Biochemist: The target is a DUF2480 family protein from Bacteroidota: MFINKVENTGILALDLIDFKSNLAIQSFDIKTLLYREAIVKEKEFREALTAVDWSAFRNQAVAINCSVDAIIPPWVYMTLAEKLHPVAAYYDFKTVEALEIDLWIQALQAMDLSHFQQQKVVIRARPNIPASLYMLATERLIPIVQTLMYGEVGMAKVIFKKGKV

The starting binder is a nanobody, numbered sequentially along its chain: QVQLQESGGGLVQAGGSLRLSCAASGTAFYILDAGWYRQAPGKEREFVATILNSGATYYADSVKGRFTISRDNAKNTVYLQMNSLKPEDTAVYYCAVVVISGRRLGGTKEYWGQGTQVTVSS

A model of the two together, with the target as the first chain:
Amino acid sequence: MFINKVENTGILALDLIDFKSNLAIQSFDIKTLLYREAIVKEKEFREALTAVDWSAFRNQAVAINCSVDAIIPPWVYMTLAEKLHPVAAYYDFKTVEALEIDLWIQALQAMDLSHFQQQKVVIRARPNIPASLYMLATERLIPIVQTLMYGEVGMAKVIFKKGKV
Amino acid sequence: QVQLQESGGGLVQAGGSLRLSCAASGTAFYILDAGWYRQAPGKEREFVATILNSGATYYADSVKGRFTISRDNAKNTVYLQMNSLKPEDTAVYYCAVVVISGRRLGGTKEYWGQGTQVTVSS
């Protein structure tokens, strides 16, 4: 993957909004599998599992949550993972919002940053970027760049410069 | 497991157009990023274009304004529309995708197509 050069000579931009996921995230509430929406009863739970159309999650992200204050034994999560594994692209026990951040992190983790080797790089200032994305980008770039900056070209704050603390 | 099938290459005269397709098949995956790369004989593989999960696109300077990358998530297919082709665009074109499949072990995986030849005659 390649990031376009910032015009004006040798400063490259990384725009973290570009890693935001467009993958549809389905919410799955464990409550729907509970006896009287409160209790895990294994026989009834397993019967409820057979009624779910798991193919509806094909190639989607699934955010699994529980909207009731029920005691959920760990084997329930294992059973849900067993059902989702062959169909869903991504799943975890998280809110939709947290799962979205996971996907954003995965996209940034997967990016080939070798093009930034020995380059001056600015991470663009953007509203509403999760803090962990700035930290991940910094972690990945510090070992390879000449200079890491934040902001806009010409108005950037230096974060790291090779050979200095 | 994901498999890629490229198509749409061939012989075309300078100034002509081609459209490359890269169809991904498999189970339980989502394409995060996709791109096209090319390799001419005796040269190193070079970046052509990429399209991110968000739809953001990036191009090599040599193809800007002439090539357009796009994706159809419903078909798991990535396209490269190549217009105003030049002899220097002659190369084997490779599709590459980065997919997410199975959250638990931090899993992204990179898959490459086998390549499709594009030849631009003067």

Where does it sit?

Structural biologist: Across target helices bearing D18, F19, Q106 and A110, the Y90–D92 strand, nearby loops and the N-terminus. All structures and binding changes here are computed predictions, not measurements.

Biochemist: The first candidate is Y58K+G102M. Binder Y58 in CDR2 touches target I3 and N4 and hydrogen-bonds to D18; G102 in CDR3 pairs backbones with target A89. What is the verdict?

Structural biologist: Unfavourable; predicted binding goes down, and the start remains the running best. The complex cannot be placed reliably, so contacts offer no explanation. Lysine may suit an aromatic's place poorly, or methionine may crowd the backbone pairing.

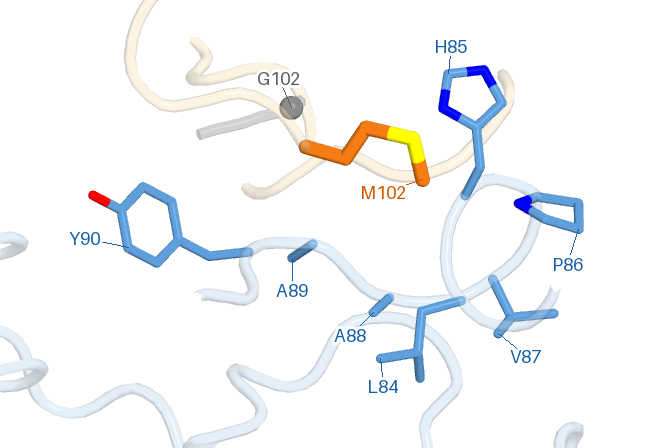
G102M near target A89 and Y90, with the old side chain gray, the new one orange and target residues blue. Dashes in these pictures mark polar contacts in a single prediction; the discussion ignores those that don't recur across predictions.

Biochemist: Take F29Q+T50N+Y58L. Binder F29 in CDR1 bonds through its backbone to target N59, T50 in CDR2 grazes M1 and F2, and Y58 holds D18. How does it compare with the running best?

Structural biologist: It is predicted to bind comparably and is set aside. The pose shifts: binder L58 loses the D18 bond and lies against target F2, I3 and H115, while N50 grazes F2. Q29 keeps the N59 bond, which needs no particular side chain.

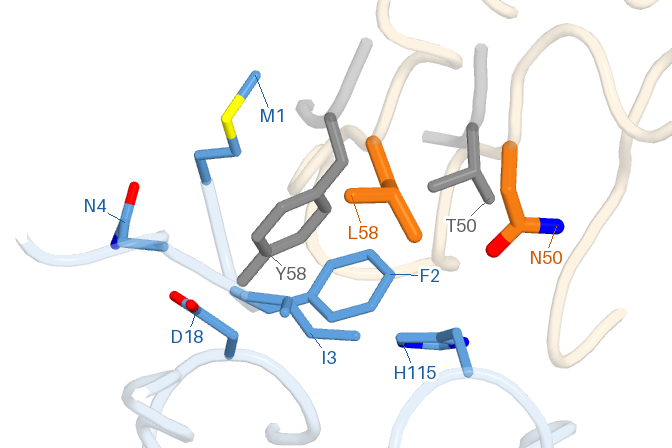
Y58L and T50N near target F2, I3, D18 and H115.

Biochemist: Binder Y30 in CDR1 rests on target L23 and hydrogen-bonds to its backbone. Does Y30H make a weaker binder?

Structural biologist: No, predicted binding is unchanged, so tyrosine stays. Histidine loses the bond but still covers target L23, suggesting that a ring there is enough.

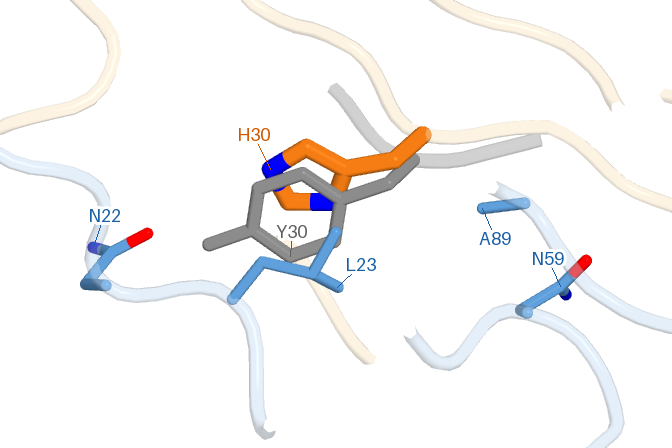
Y30H near target N22 and L23.

Biochemist: In A28G+N53D, binder A28 in CDR1 touches target V87 and bonds to N59; N53 in CDR2 touches target S21 and bonds to N22. Is that an upgrade?

Structural biologist: Yes, a predicted upgrade, and the new running best. Binder G28 gives up target V87 but keeps N59. D53 retains the N22 bonds and adds one to S21. A carboxylate is a good acceptor for serine, which may explain the gain, though neither substitution is isolated.

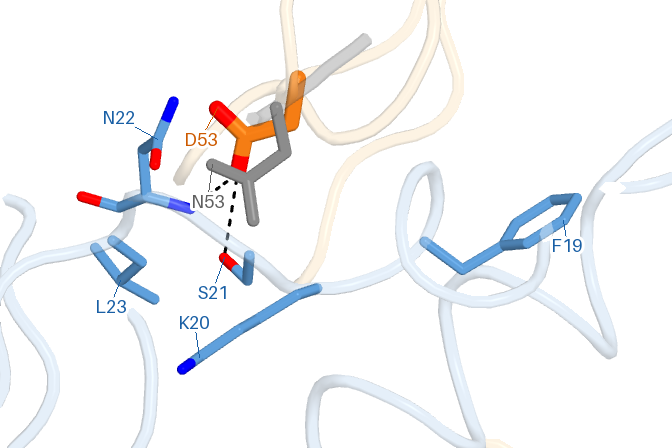
N53D near target S21 and N22.

Biochemist: Binder Y59 in CDR2 has no lasting target contact. What verdict for Y59L?

Structural biologist: Neutral; predicted binding is flat, and tyrosine stays. Leucine makes no lasting contact either, so this position probably contributes little.

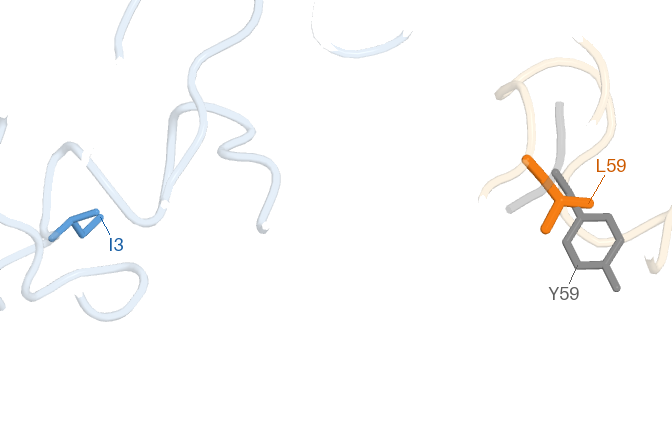
Y59L with target I3 nearby.

Biochemist: V98A+R103S+T108P changes CDR3. Binder V98 touches target A110, R103 lies against Y91 and forms a salt bridge with D92, and T108 brushes Q106 and A110. How does this compare?

Structural biologist: It is predicted to bind better and becomes the running best. Binder S103 gives up the salt bridge, but A98 keeps target A110, P108 settles onto Q106 and A110, and G102 gains a backbone bond with Y91. Proline may stiffen the loop against the helix, though the credit belongs to the set.

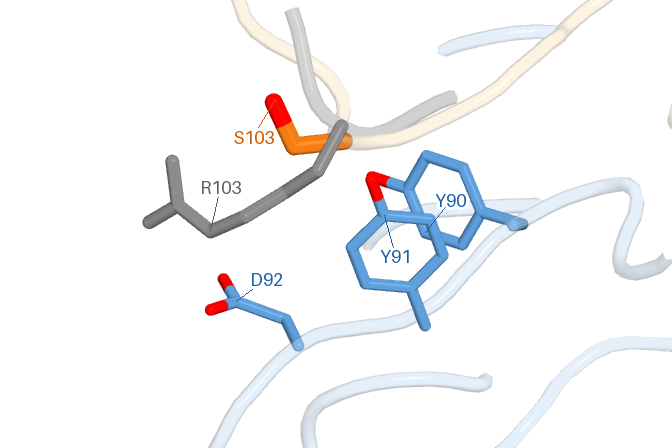
R103S near target Y90, Y91 and D92.

Biochemist: Consider G28L+R104F. Binder G28 bonds to target N59; R104 in CDR3 touches target Y90 near the like-charged K94. Is binding weaker?

Structural biologist: No, it is predicted to be unchanged, and neither substitution is kept. Binder L28 contacts target N59, V87 and A88, but positions 28 and 29 lose their backbone bonds to N59. F104 finds no stable partner. Gains and losses may cancel.

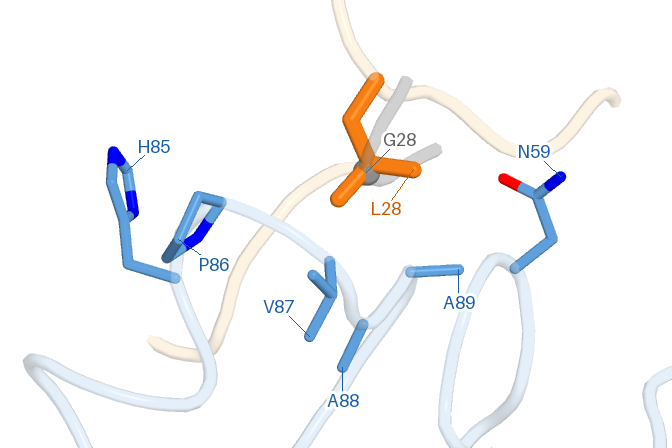
G28L near target N59, V87 and A88.

Biochemist: Binder D33 in CDR1 touches target A110 and hydrogen-bonds to the M111 backbone. Is D33V an upgrade?

Structural biologist: Yes, it is a predicted upgrade and carries forward. Valine keeps the A110 contact and loses the hydrogen bond. The likely benefit is removing a charge from a nonpolar patch, where one bond may not repay the cost of stripping water from aspartate.

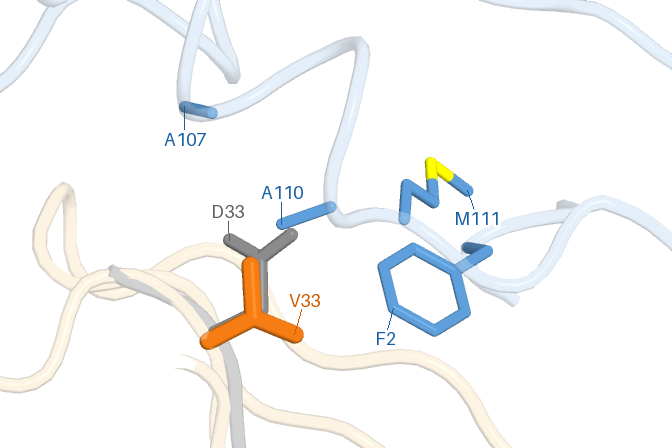
D33V near target A107, A110 and M111.

Biochemist: Next is Y30H+Y58F+I100V. Binder Y30 rests on target L23, Y58 engages M1 through I3 and D18, and I100 in CDR3 touches Y90 and Q106. Your verdict?

Structural biologist: Favourable; predicted binding goes up, making this the running best. Binder H30 keeps target L23. F58 loses the D18 bond and trades the N-terminus for M111 and H115, while V100 adds L103. Slightly smaller side chains may seat the binder better against the helix, but no single one can claim the gain.

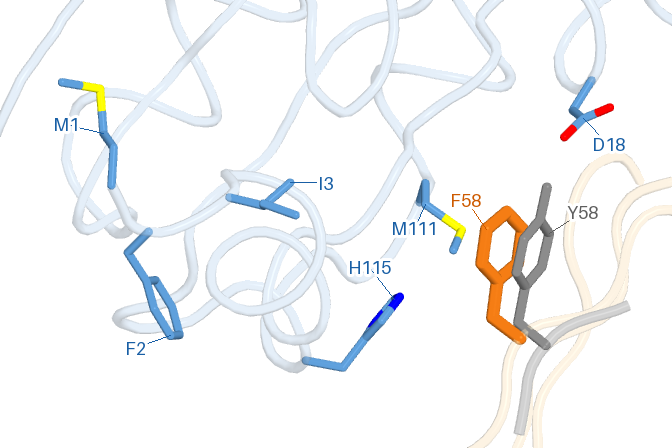
Y58F near target D18, M111 and H115.

Biochemist: G28A+F58Y+S103R restores starting residues. Binder G28 bonds to target N59, F58 touches M111 and H115, and S103 touches Y91. How does it compare?

Structural biologist: Predicted binding is comparable, so the running best stands. Binder A28 regains target V87, Y58 its D18 bond and R103 its D92 salt bridge, while G102 loses its Y91 bond. The restored contacts apparently bring no net benefit.

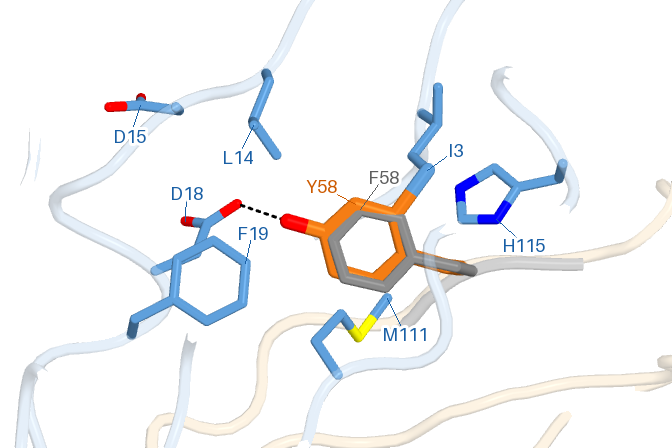
F58Y near target D18, M111 and H115.

Biochemist: Binder G106 in CDR3 has no persistent target contact. Does G106E weaken binding?

Structural biologist: No, predicted binding is unchanged, and glycine stays. Glutamate also finds no partner and probably faces solvent, where charge is easily accommodated.

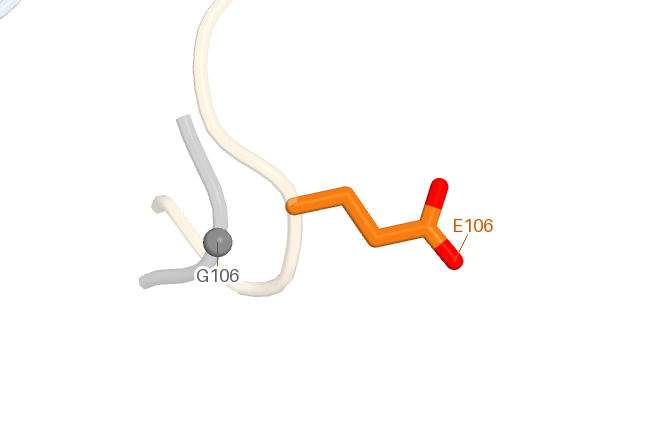
G106E, with no target residue close enough to be drawn.

Biochemist: With G28A+V33G+R104G, binder G28 bonds to target N59, V33 touches A107, A110 and M111, and R104 skims Y90 and Q106. An upgrade?

Structural biologist: No, a predicted sideways move, and it is not kept. Binder A28 adds target V87 and G104 bonds through its backbone to Q106, while G33 loses valine's contacts. Those additions may compensate, or shedding aspartate at 33 may matter more than having valine.

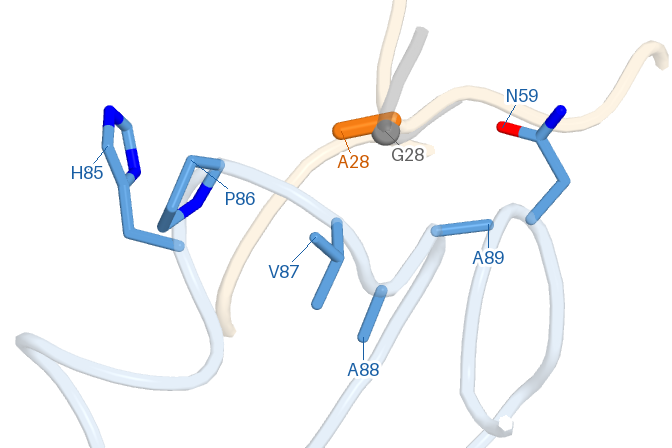
G28A near target N59 and V87.

Biochemist: What verdict would you give V33M+V100I? Binder V33 meets target A107, A110 and M111, and V100 meets Y90, L103 and Q106.

Structural biologist: Unfavourable; predicted binding goes down, so both valines stay. Binder M33 keeps the same partners, but I100 loses target L103, and binder L32, Y37 and T50 lose target A107, D112 and M111, respectively. Extra bulk at either position may prop the surfaces apart.

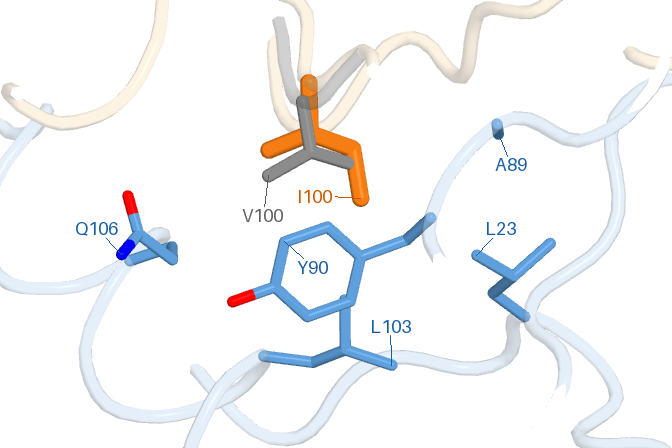
V100I near target Y90, L103 and Q106.

Biochemist: In G102T+R104Q+G107E, binder G102 pairs backbones with target A89 and Y91, R104 skims Y90 and Q106, and G107 in CDR3 grazes Q106. How does it compare?

Structural biologist: It is predicted to bind comparably and is set aside. Binder T102 leans on target Y90 without the backbone pairing, and Q104 and E107 make no lasting contact. Binder S101 switches its bond from target A89 to Q106, so the loop seems to have an alternative arrangement.

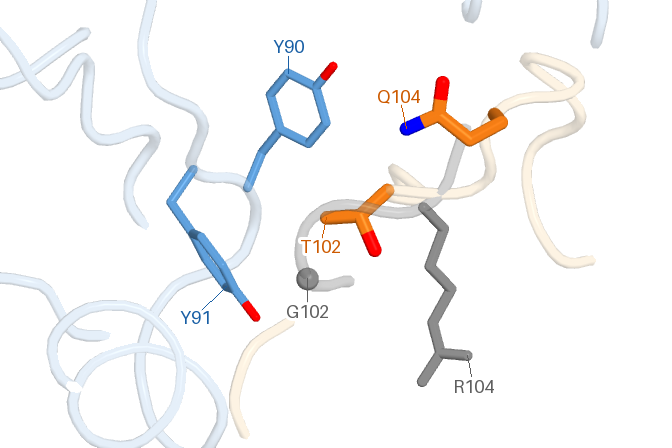
G102T and R104Q near target Y90 and Y91, with the old binder laid onto the new pose.

Biochemist: Take S54T+G102A+G107T. Binder S54 in CDR2 touches target D18 and bonds to its backbone, G102 pairs with A89 and Y91, and G107 grazes Q106. Is it weaker?

Structural biologist: No, predicted binding is unchanged, and the running best stands. Binder T54 retains a hydroxyl and the same contacts. A102 only brushes target A89 and Y90, and T107 has no stable partner. Binder S101 again bonds to target Q106, perhaps offsetting the lost strand pairing.

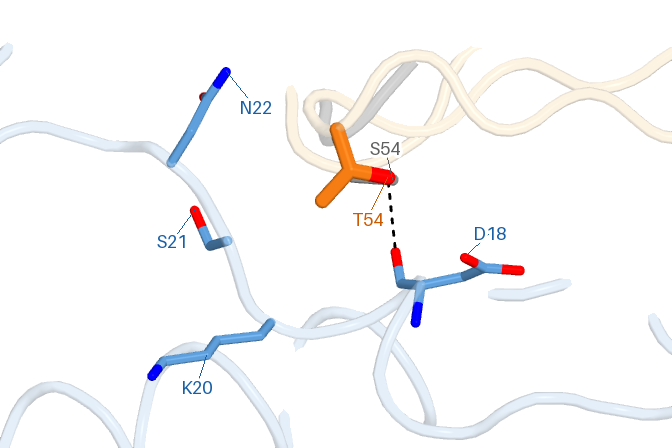
S54T near target D18, S21 and N22.

Biochemist: Which design is best overall?

Structural biologist: The one carrying A28G+Y30H+D33V+N53D+Y58F+V98A+I100V+R103S+T108P: QVQLQESGGGLVQAGGSLRLSCAASGTGFHILVAGWYRQAPGKEREFVATILDSGATFYADSVKGRFTISRDNAKNTVYLQMNSLKPEDTAVYYCAVAVVSGSRLGGPKEYWGQGTQVTVSS

It is predicted to bind far better than the start, with a confidently modelled interface.

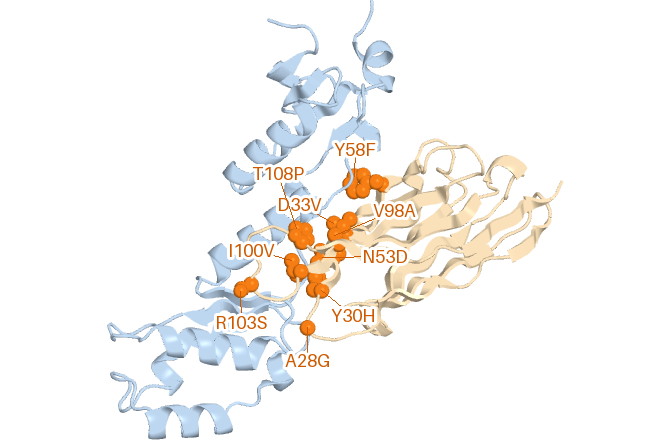
The final complex, with the target pale blue, the binder pale orange and side chains that differ from the start as orange spheres.

Biochemist: What does this target want from a binder?

Structural biologist: The predictions favor compact, uncharged side chains against the target surface from L103 to M111: valine at binder 33 and 100, with A98 and P108 alongside. Removing aspartate at 33 is the only gain traced to one substitution. Binder 58 suits phenylalanine or tyrosine against target M111 and H115, and binder 30 suits a ring over L23.

The polar contacts call for binder D53 at target S21 and N22, and a small hydroxyl residue at 54 beside D18. Backbone bonds join binder 28 and 29 to target N59, and 101 and 102 to A89 and Y91, although that pairing can rearrange. Binder 59, 104, 106 and 107 appear tolerant, and the salt bridge to target D92 seems dispensable.

The predictions argue against aspartate at binder 33, enlarging 33 and 100 together, and combining lysine at 58 with methionine at 102.